# An antibody Fv against a bacterial NADPH-dependent FMN reductase-like domain-containing protein

Target sequence: MKPNILIITSSDGKNLELANKLNDLSKDFNGEFSVLKLSDYELPLYSTKEEENGTPEAAKALTDKFLSADGFIFLSPEYNGSVTPSFINSIAWVSRSGNEDWRSAFNNKPAAIGTHSGGGGNHVLMAMQSQLSFIGCHIVGRKLLTSYSKELNEDSAKSVLDLVAKLASK

Starting design: VH: EVQLQQSGGELAKPGASVKMSCKSSGYSITSGNMHWAKQAAGAGLEWIGYINAKYDATAYNAAFKGKATLAADKSSSTAYMAAAALTSEDSAVYYCAREEGYIVDYWGQGTTLTVSS VL: DVLMTQAPLTLPVSLGDQASISCRSSQAVSRGRKIDLLEWYLQKPGQSPALLIYKASNRFSGVPDRFSGSGSGTDFTLKISRVEAEDLGVYYCFQDGGRIYTFGGGTKLEIK

Folding the sequences together gives this model.
């Protein structure tokens, strides 16, 4: 069966455009790619107090999506040298909303990272690599860095899409 | 009044597939999860999984992964369960049940599936 | 995942007796939350399951006050203070483990 690969964007602007472009390019590769907008999941800010009332419906649903994925492509703009608050909050809820293994949605899954950044973009890529590798993802070496002055390199994108699909297979 | 109306009984041959439905009324199918459960003759209840129609998100009992597929159609307020590669062990009554606010409170009347041996 | 064990398997009673049914989970039902998302159902012969108790101890609307739920963590109990004929059937506990849900094996309440 084809692996299920989520192209996740933490914002609805240029990074959503990037997600859609990657999804369009993915049609030639052996994977079921889809775009997931973190903004569709109106998650409260994670806290232990919020968790005490039960797992929010949106957190259960987001966790279900992550658990069912065989691989990821994560996209975030660069906010203050890091990812968006929604990126951090989503990872927090997913890690708390599954079974007792807090890394089960991420552990041993291939992930690529990328950005459309108004600035340099290297800091957000480092932040994503640090967090996602810590929680168990195997991060693809080639990053997808774009900005207003640097368009997406389609050959690099296709290489990354193909690699994620191959690594996510079985 | 919340009501879950399930589709009629099914008779199937081994190796076939079936798709049964659960139509909801009196509430929005997008307000929570729809659960499915199996009860073989003389046996207890076994949880199959749920679908959240708002997010099109599913979770399954490991025993039913690859056997059952859950779907929902928001426009018709109907949840579906499909089962493939049927055997006599799949003969059972199948229930849908809605969850809202962490409470699984209303159940359908059940759909009886009989797989001939 | 979580295993839910009910005892006894069969509970013979006389009408008017007190009945007590236990449900034990292999892991704490709360899962670090402050609430136990555990439900009790009665399935009467030929009928669908009907909710009696939610969140371990809250009676569902229309459920007589002779039914009470108690317990926390891994050990839960359903009590019926005076069994009536309409209470006969199979009782199930059911837990929300966050994303994976589990039924207990059932307890048949019957006339001795």
């Amino acid at each position: 069966m084809k692996p299920n690969i989520l192209i996740i964007t933490s914002s609805d602007g240029k990074n959503l455009e990037l997600a859609n472009k990657l999804n369009d390019l993915s049609k030639d590769f052996n994977g079921e790619f889809s775009v997931l907008k973190l903004s569709d999941y109106e998650l409260p800010l994670y806290s232990t107090k919020e968790e005490e009332n039960g797992t929010p419906e949106a957190a259960k649903a987001l966790t279900d999506k992550f658990l069912s994925a065989d691989g990821f492509i994560f996209l975030s703009p660069e906010y203050n040298g890091s990812v968006t608050p929604s990126f951090i909050n989503s990872i927090a809820w997913v890690s708390r909303s599954g079974n007792e293994d807090w890394r089960s949605a991420f552990n041993n899954k291939p992930a690529a990272i990328g950005t459309h950044s108004g600035g340099g973009g290297n800091h957000v890529l480092m932040a994503m690599q640090s967090q996602l590798s810590f929680i168990g993802c195997h991060i693809v070496g080639r990053k997808l860095l774009t900005s207003y002055s640097k368009e997406l390199n389609e050959d690099s994108a296709k290489s990354v899409l193909d690699l994620v699909a191959k690594l996510a297979s079985k | 009044e919340v009501q879950l109306q399930q589709s009629g009984g099914e008779l199937a041959k081994p190796g076939a597939s079936v798709k049964m439905s659960c139509k909801s009324s009196g509430y929005s199918i997008t307000s929570g999860n729809m659960h499915w459960a199996k009860q073989a003759a003389g046996a207890g209840l076994e949880w199959i999984g749920y679908i959240n129609a708002k997010y099109d998100a599913t979770a399954y009992n490991a025993a039913f992964k690859g056997k059952a597929t859950l779907a929902a159609d928001k426009s018709s307020s109907t949840a579906y369960m499909a089962a493939a590669a049927l055997t006599s062990e799949d003969s059972a009554v199948y229930y849908c049940a809605r969850e809202e606010g962490y409470i699984v409170d209303y159940w359908g009347q059940g759909t009886t599936l009989t797989v001939s041996s | 995942d979580v295993l839910m064990t009910q005892a006894p398997l069969t509970l013979p009673v006389s009408l008017g007796d007190q009945a007590s049914i236990s449900c034990r989970s292999s892991q704490a039902v709360s899962r670090g939350r402050k609430i136990d998302l555990l439900e009790w159902y009665l399935q009467k012969p030929g009928q669908s399951p009907a909710l009696l108790i939610y969140k371990a101890s809250n009676r569902f609307s229309g459920v007589p006050d002779r039914f009470s739920g108690s317990g926390s963590g891994t050990d839960f109990t359903l009590k019926i203070s005076r069994v009536e004929a309409e209470d006969l059937g199979v009782y199930y506990c059911f837990q929300d483990g966050g994303r994976i849900y589990t039924f207990g094996g059932g307890t048949k309440l019957e006339i001795k």

Binder residues are marked HC (heavy chain) or LC (light chain) and numbered sequentially along each chain; unmarked residues are the target's. Nothing was measured in a lab: structures were predicted, and each effect was judged from the computed interface.

The starting design lay across a charged, largely helical surface. CDR-H2 covered Y41 and the helix from E57 to K65, while CDR-L3 met K60, T63, D64 and L67. CDR-H3 rested on G54 and T55, and CDR-L1 reached E52 and G98.

## The G54 loop and the E57 helix

The first candidate carried LC L37F, at a CDR-L1 leucine with no steady target contact. It was predicted to be a superior binder and was kept. The ring lay against G54, and LC I35 gained contact with N53. Glycine leaves its backbone exposed, which probably suited a flat ring.

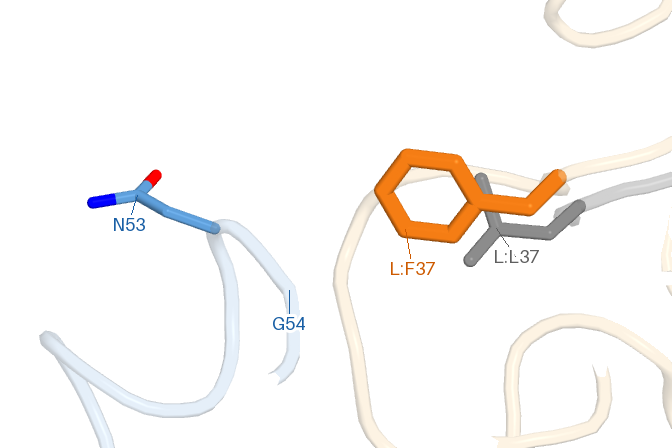
LC L37F near N53 and G54, with the old side chain gray, the new one orange and target residues blue. The close-ups each come from a single predicted structure, whose polar contacts are dashed; the discussion ignores those that don't recur across predictions.

Next came HC N52K and LC Y101E, replacing hydrogen-bond partners of E57 and K60, respectively. Predicted affinity stood far below that of the best design so far. No reliable pose emerged, so contacts offered no explanation, but charges that looked complementary were evidently not enough.

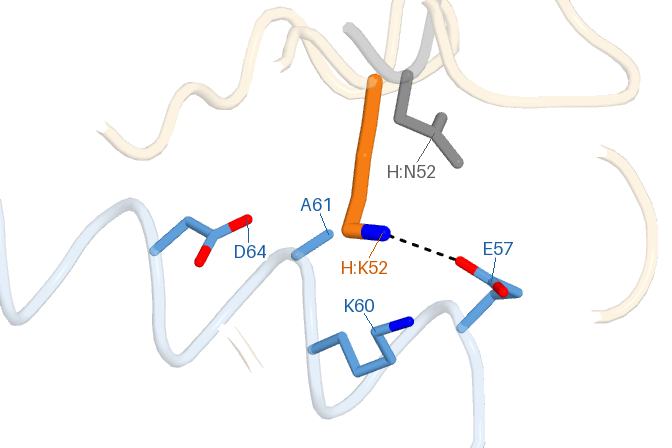
HC N52K with E57, K60, A61 and D64.

HC N52V again replaced the partner of E57. With it came HC Y102H, where tyrosine covered G54 and T55 and bonded to the T55 backbone, and LC I100L, which lay against N99. Modelled binding was reduced. Valine touched A61 but could not hydrogen-bond to E57, and histidine made no bond to T55. Those polar losses may have outweighed the retained packing.

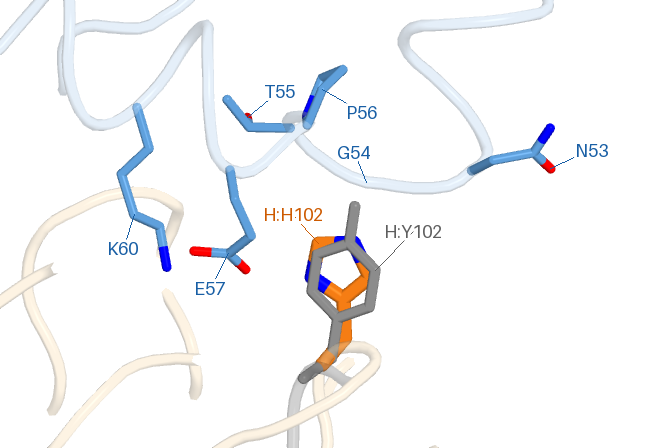
HC Y102H beside G54, T55, P56 and E57.

HC Y102H was then combined with HC N33F, at a position without steady contact, and LC D96E, at a salt bridge to K60. The model made this a superior binder, and all three replacements were carried forward. HC F33 packed against E57 and K60, plausibly on the hydrocarbon stems of their side chains. Histidine held the T55 bond this time, and glutamate kept the bridge. HC G32 and HC Y55 gained hydrogen bonds to E57 and the D40 backbone, respectively. No single replacement could be credited.

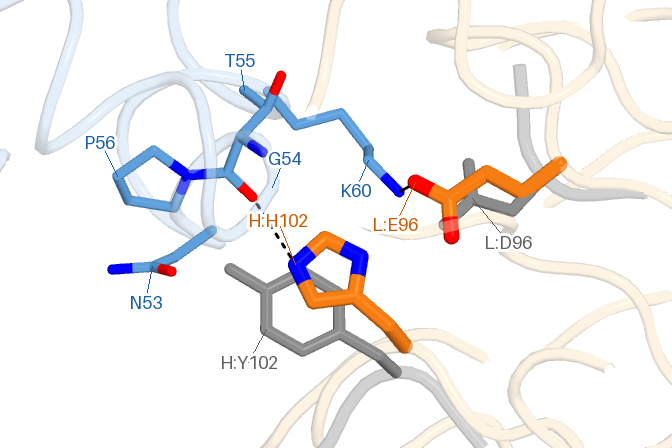
HC Y102H and LC D96E with G54, T55 and K60.

## CDR-H1 and CDR-H2 along the helix

HC N52H and HC A57W replaced the asparagine bonded to E57 and an alanine touching A61 and K65. Computed affinity fell far below that of the best design so far. Histidine still reached E57, but the pose shifted, and tryptophan took over the contacts HC Y55 had made with D40 and Y41. The bulky ring may have displaced a better arrangement.

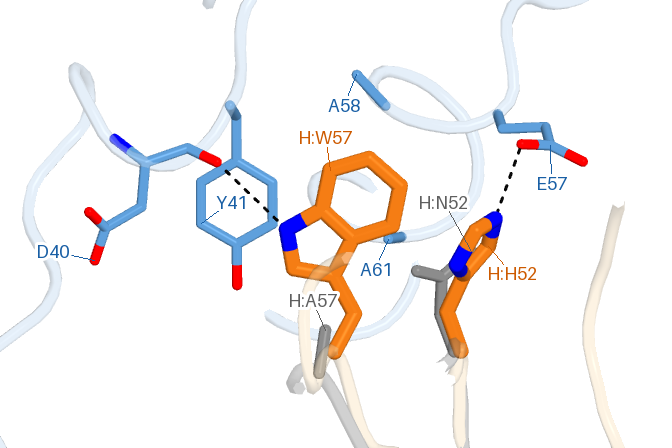
HC A57W and HC N52H with D40, Y41, E57 and A61, the old binder laid onto the new pose.

HC S31T and HC G32R changed a serine that grazed E57 and a glycine whose backbone bonded to it. Predicted binding was sharply reduced. Both new residues only brushed E57, and the glycine's bond disappeared, as did that from HC Y55 to D40. This turn may need glycine's small size or flexibility.

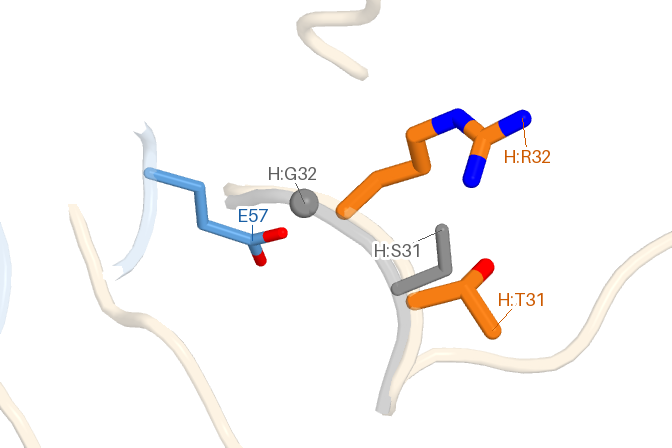
HC G32R and HC S31T beside E57.

Another candidate combined HC Y50W, HC D56Y and LC I100R. The tyrosine had packed on K60 and D64 and hydrogen-bonded to D64, the aspartate's backbone had bonded to K65, and the isoleucine had touched N99. The result was expected to be a far inferior binder. The K65 bond survived, but tryptophan lost D64 and arginine scarcely reached N99. New contacts with E42 apparently did not compensate.

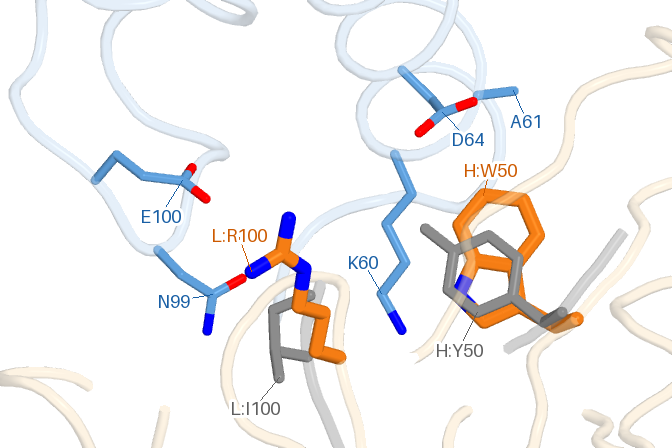
HC Y50W and LC I100R with K60, D64 and N99.

HC A57V enlarged the alanine against A61 and K65, while LC G97Q replaced a glycine whose backbone bonded to N99. Predicted affinity stood about level with the best design so far, and neither was adopted. Valine added D64 and glutamine kept the N99 bond, but CDR-H2 lost bonds to D40 and K65. Gains and losses may have cancelled.

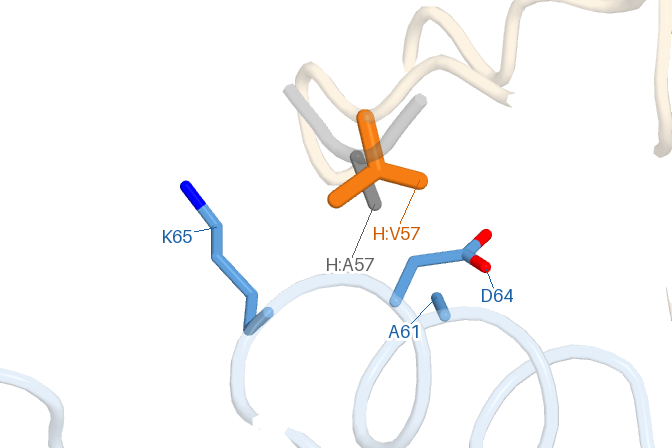
HC A57V against A61, D64 and K65.

## The rim from E52 to N99

HC F33N and HC H102Y restored starting residues at positions touching E57 and K60, and G54 and T55, respectively. They came with LC R33N, at an arginine resting on E52. Computed binding was reduced. Tyrosine and the LC asparagine preserved their positions' contacts, whereas HC N33 made no steady ones, and the HC G32 and HC Y55 bonds to E57 and D40 vanished. The missing phenylalanine was the likeliest cause.

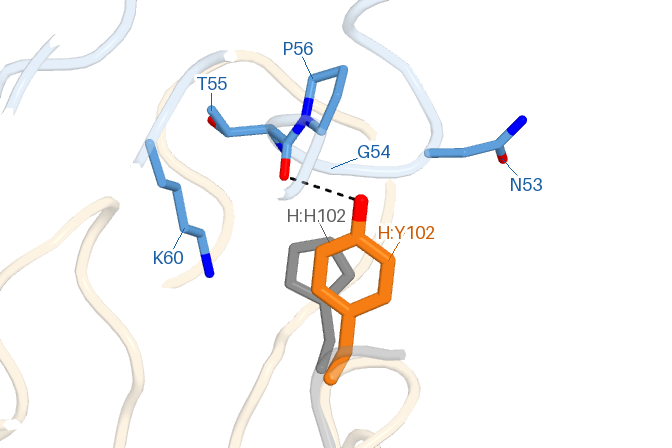
HC H102Y with G54, T55 and K60.

LC S30F placed a ring where serine had no steady contact. It was predicted to give a roughly equivalent binder and was set aside. The ring only skimmed N99, probably burying too little surface to matter.

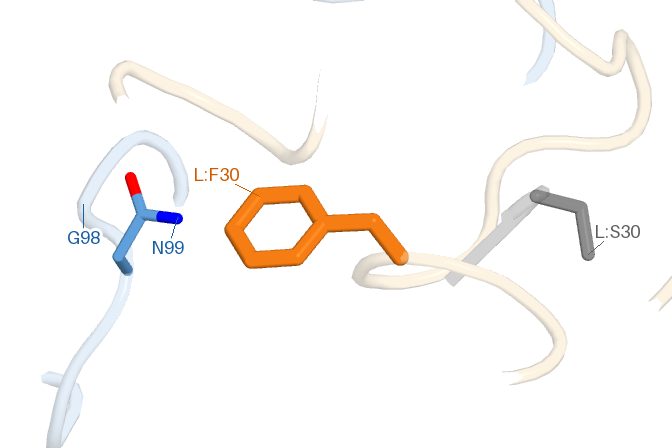
LC S30F near G98 and N99, the old binder laid onto the new pose.

LC R99N replaced an arginine that packed on T63, D64 and L67, formed a salt bridge with D64 and bonded through its backbone to N99. Modelled affinity stood about level with the best design so far, which stayed unchanged. Asparagine hydrogen-bonded to D64 and N99, suggesting that a neutral polar group could serve here.

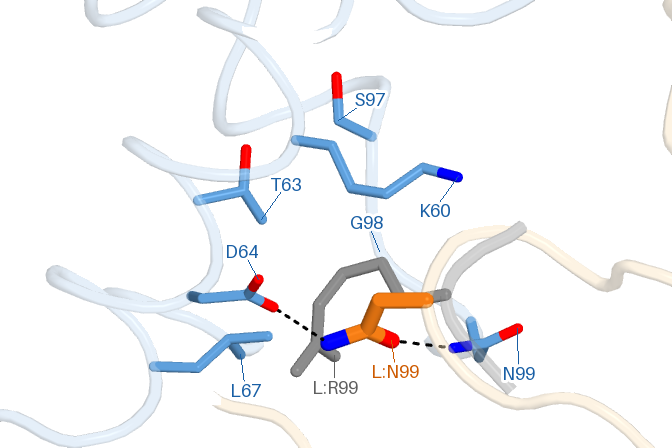
LC R99N with T63, D64, L67 and N99.

## Around K60 and Y41

HC F33N, LC F37L and LC E96D reverted the ring on E57 and K60, the ring on G54 and the glutamate paired with K60. Predicted binding was reduced. Aspartate kept the salt bridge, but asparagine had no steady contact and leucine hardly reached G54. The same bonds to E57 and D40 disappeared again, consistent with the rings helping to seat neighbouring loops.

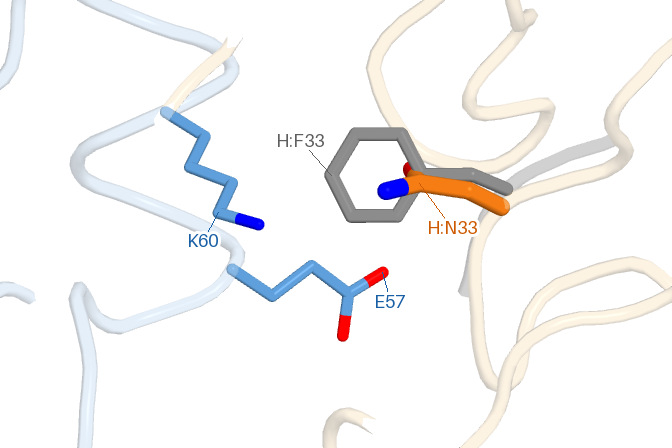
HC F33N beside E57 and K60.

HC Y55E replaced the tyrosine that packed on Y41, A58 and A61 and bonded to D40 and K65. This was computed to be a far inferior binder. It had no dependable pose. Presumably glutamate filled the nonpolar patch poorly and brought negative charge close to D40 and E42.

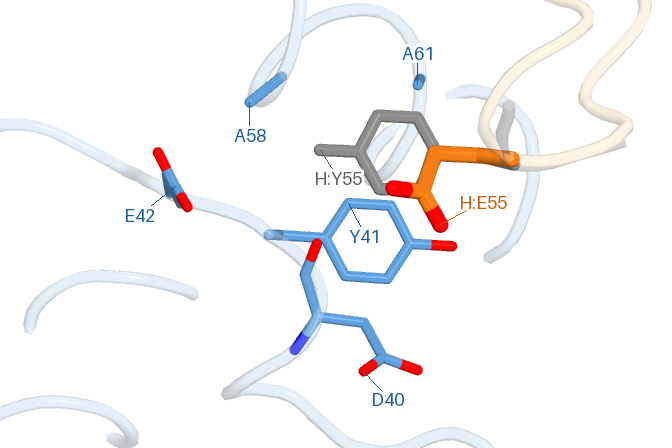
HC Y55E with D40, Y41, E42, A58 and A61.

LC G97N and LC R99G changed two residues whose backbones bonded to N99, the arginine also gripping T63, D64 and L67. Expected affinity stood below that of the best design so far. Both new residues made only glancing contact, and the salt bridge from LC E96 to K60 was lost. Unlike asparagine at LC 99, glycine had no side chain for D64 and may have loosened the loop.

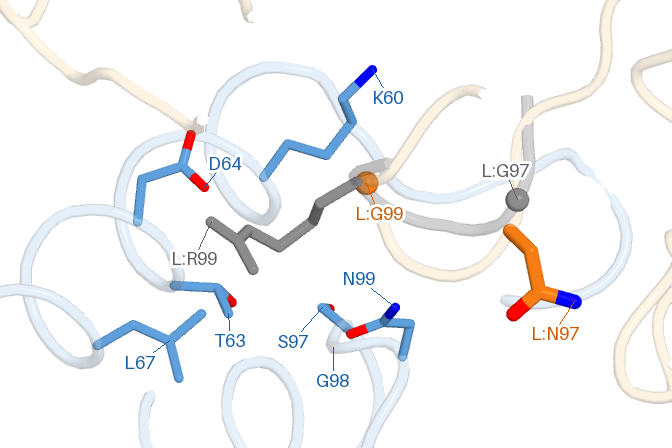
LC R99G and LC G97N with K60, D64, L67 and N99.

HC Y55F removed the hydroxyl from the ring on Y41, A58 and A61, while HC E99Q neutralized a salt-bridge partner of K60. Modelled binding was essentially unaltered, and neither was kept. Phenylalanine retained the packing without the D40 hydrogen bond, and glutamine barely met K60. The ring seemed to matter more than either polar interaction.

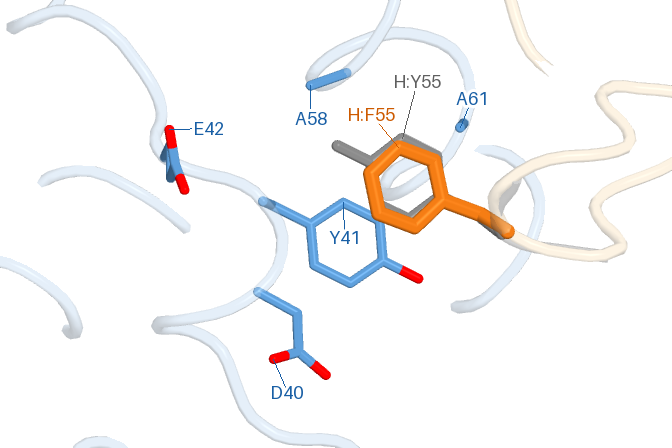
HC Y55F with D40, Y41, A58 and A61.

## The R96 to N99 stretch

LC S30F, at the serine lacking steady contact, was paired with LC G97F, at the glycine bonded to N99. This candidate was predicted to be a superior binder and was adopted. LC F30 now packed along S97, G98 and N99, LC F97 kept the backbone bond, and LC R31 gained contact with R96. Because LC S30F alone had changed little, LC F97 may have helped position CDR-L1, although it was never tested alone.

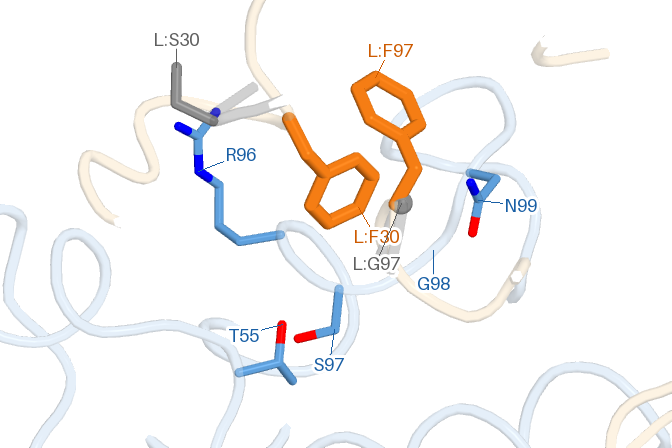
LC S30F and LC G97F with R96, S97, G98 and N99, the old binder laid onto the new pose.

## What the target wants

The best design overall carried HC N33F, HC Y102H, LC S30F, LC L37F, LC D96E and LC G97F. It had a confidently modelled interface and was predicted to bind far better than the start.

Final design: VH: EVQLQQSGGELAKPGASVKMSCKSSGYSITSGFMHWAKQAAGAGLEWIGYINAKYDATAYNAAFKGKATLAADKSSSTAYMAAAALTSEDSAVYYCAREEGHIVDYWGQGTTLTVSS VL: DVLMTQAPLTLPVSLGDQASISCRSSQAVFRGRKIDFLEWYLQKPGQSPALLIYKASNRFSGVPDRFSGSGSGTDFTLKISRVEAEDLGVYYCFQEFGRIYTFGGGTKLEIK

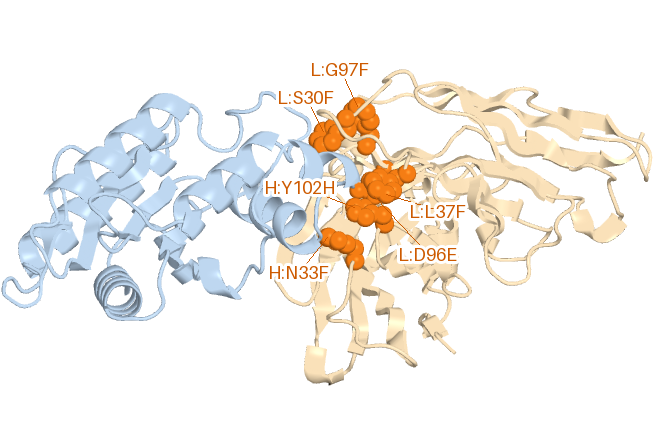
The final complex, target pale blue and binder pale orange, with side chains that differ from the start as orange spheres.

The predictions favored aromatic cover: HC 55 over Y41, A58 and A61, HC F33 across E57 and K60, LC F37 on G54, and histidine or tyrosine at HC 102 on G54 and T55. Phenylalanines at LC 30 and LC 97 were favored as a pair beside the S97 to N99 loop.

They also favored keeping the helix's polar partners: HC G32 and HC N52 for E57, HC Y50 and arginine or asparagine at LC 99 for D64, and LC Y101 and an acid at LC 96 for K60.

The clearest thing to avoid was glutamate at HC 55. Candidates with tryptophan at HC 50 or HC 57, arginine at HC 32, glycine at LC 99 or any tested replacement of HC N52 also had weaker predicted binding, though each carried other changes that could share the blame.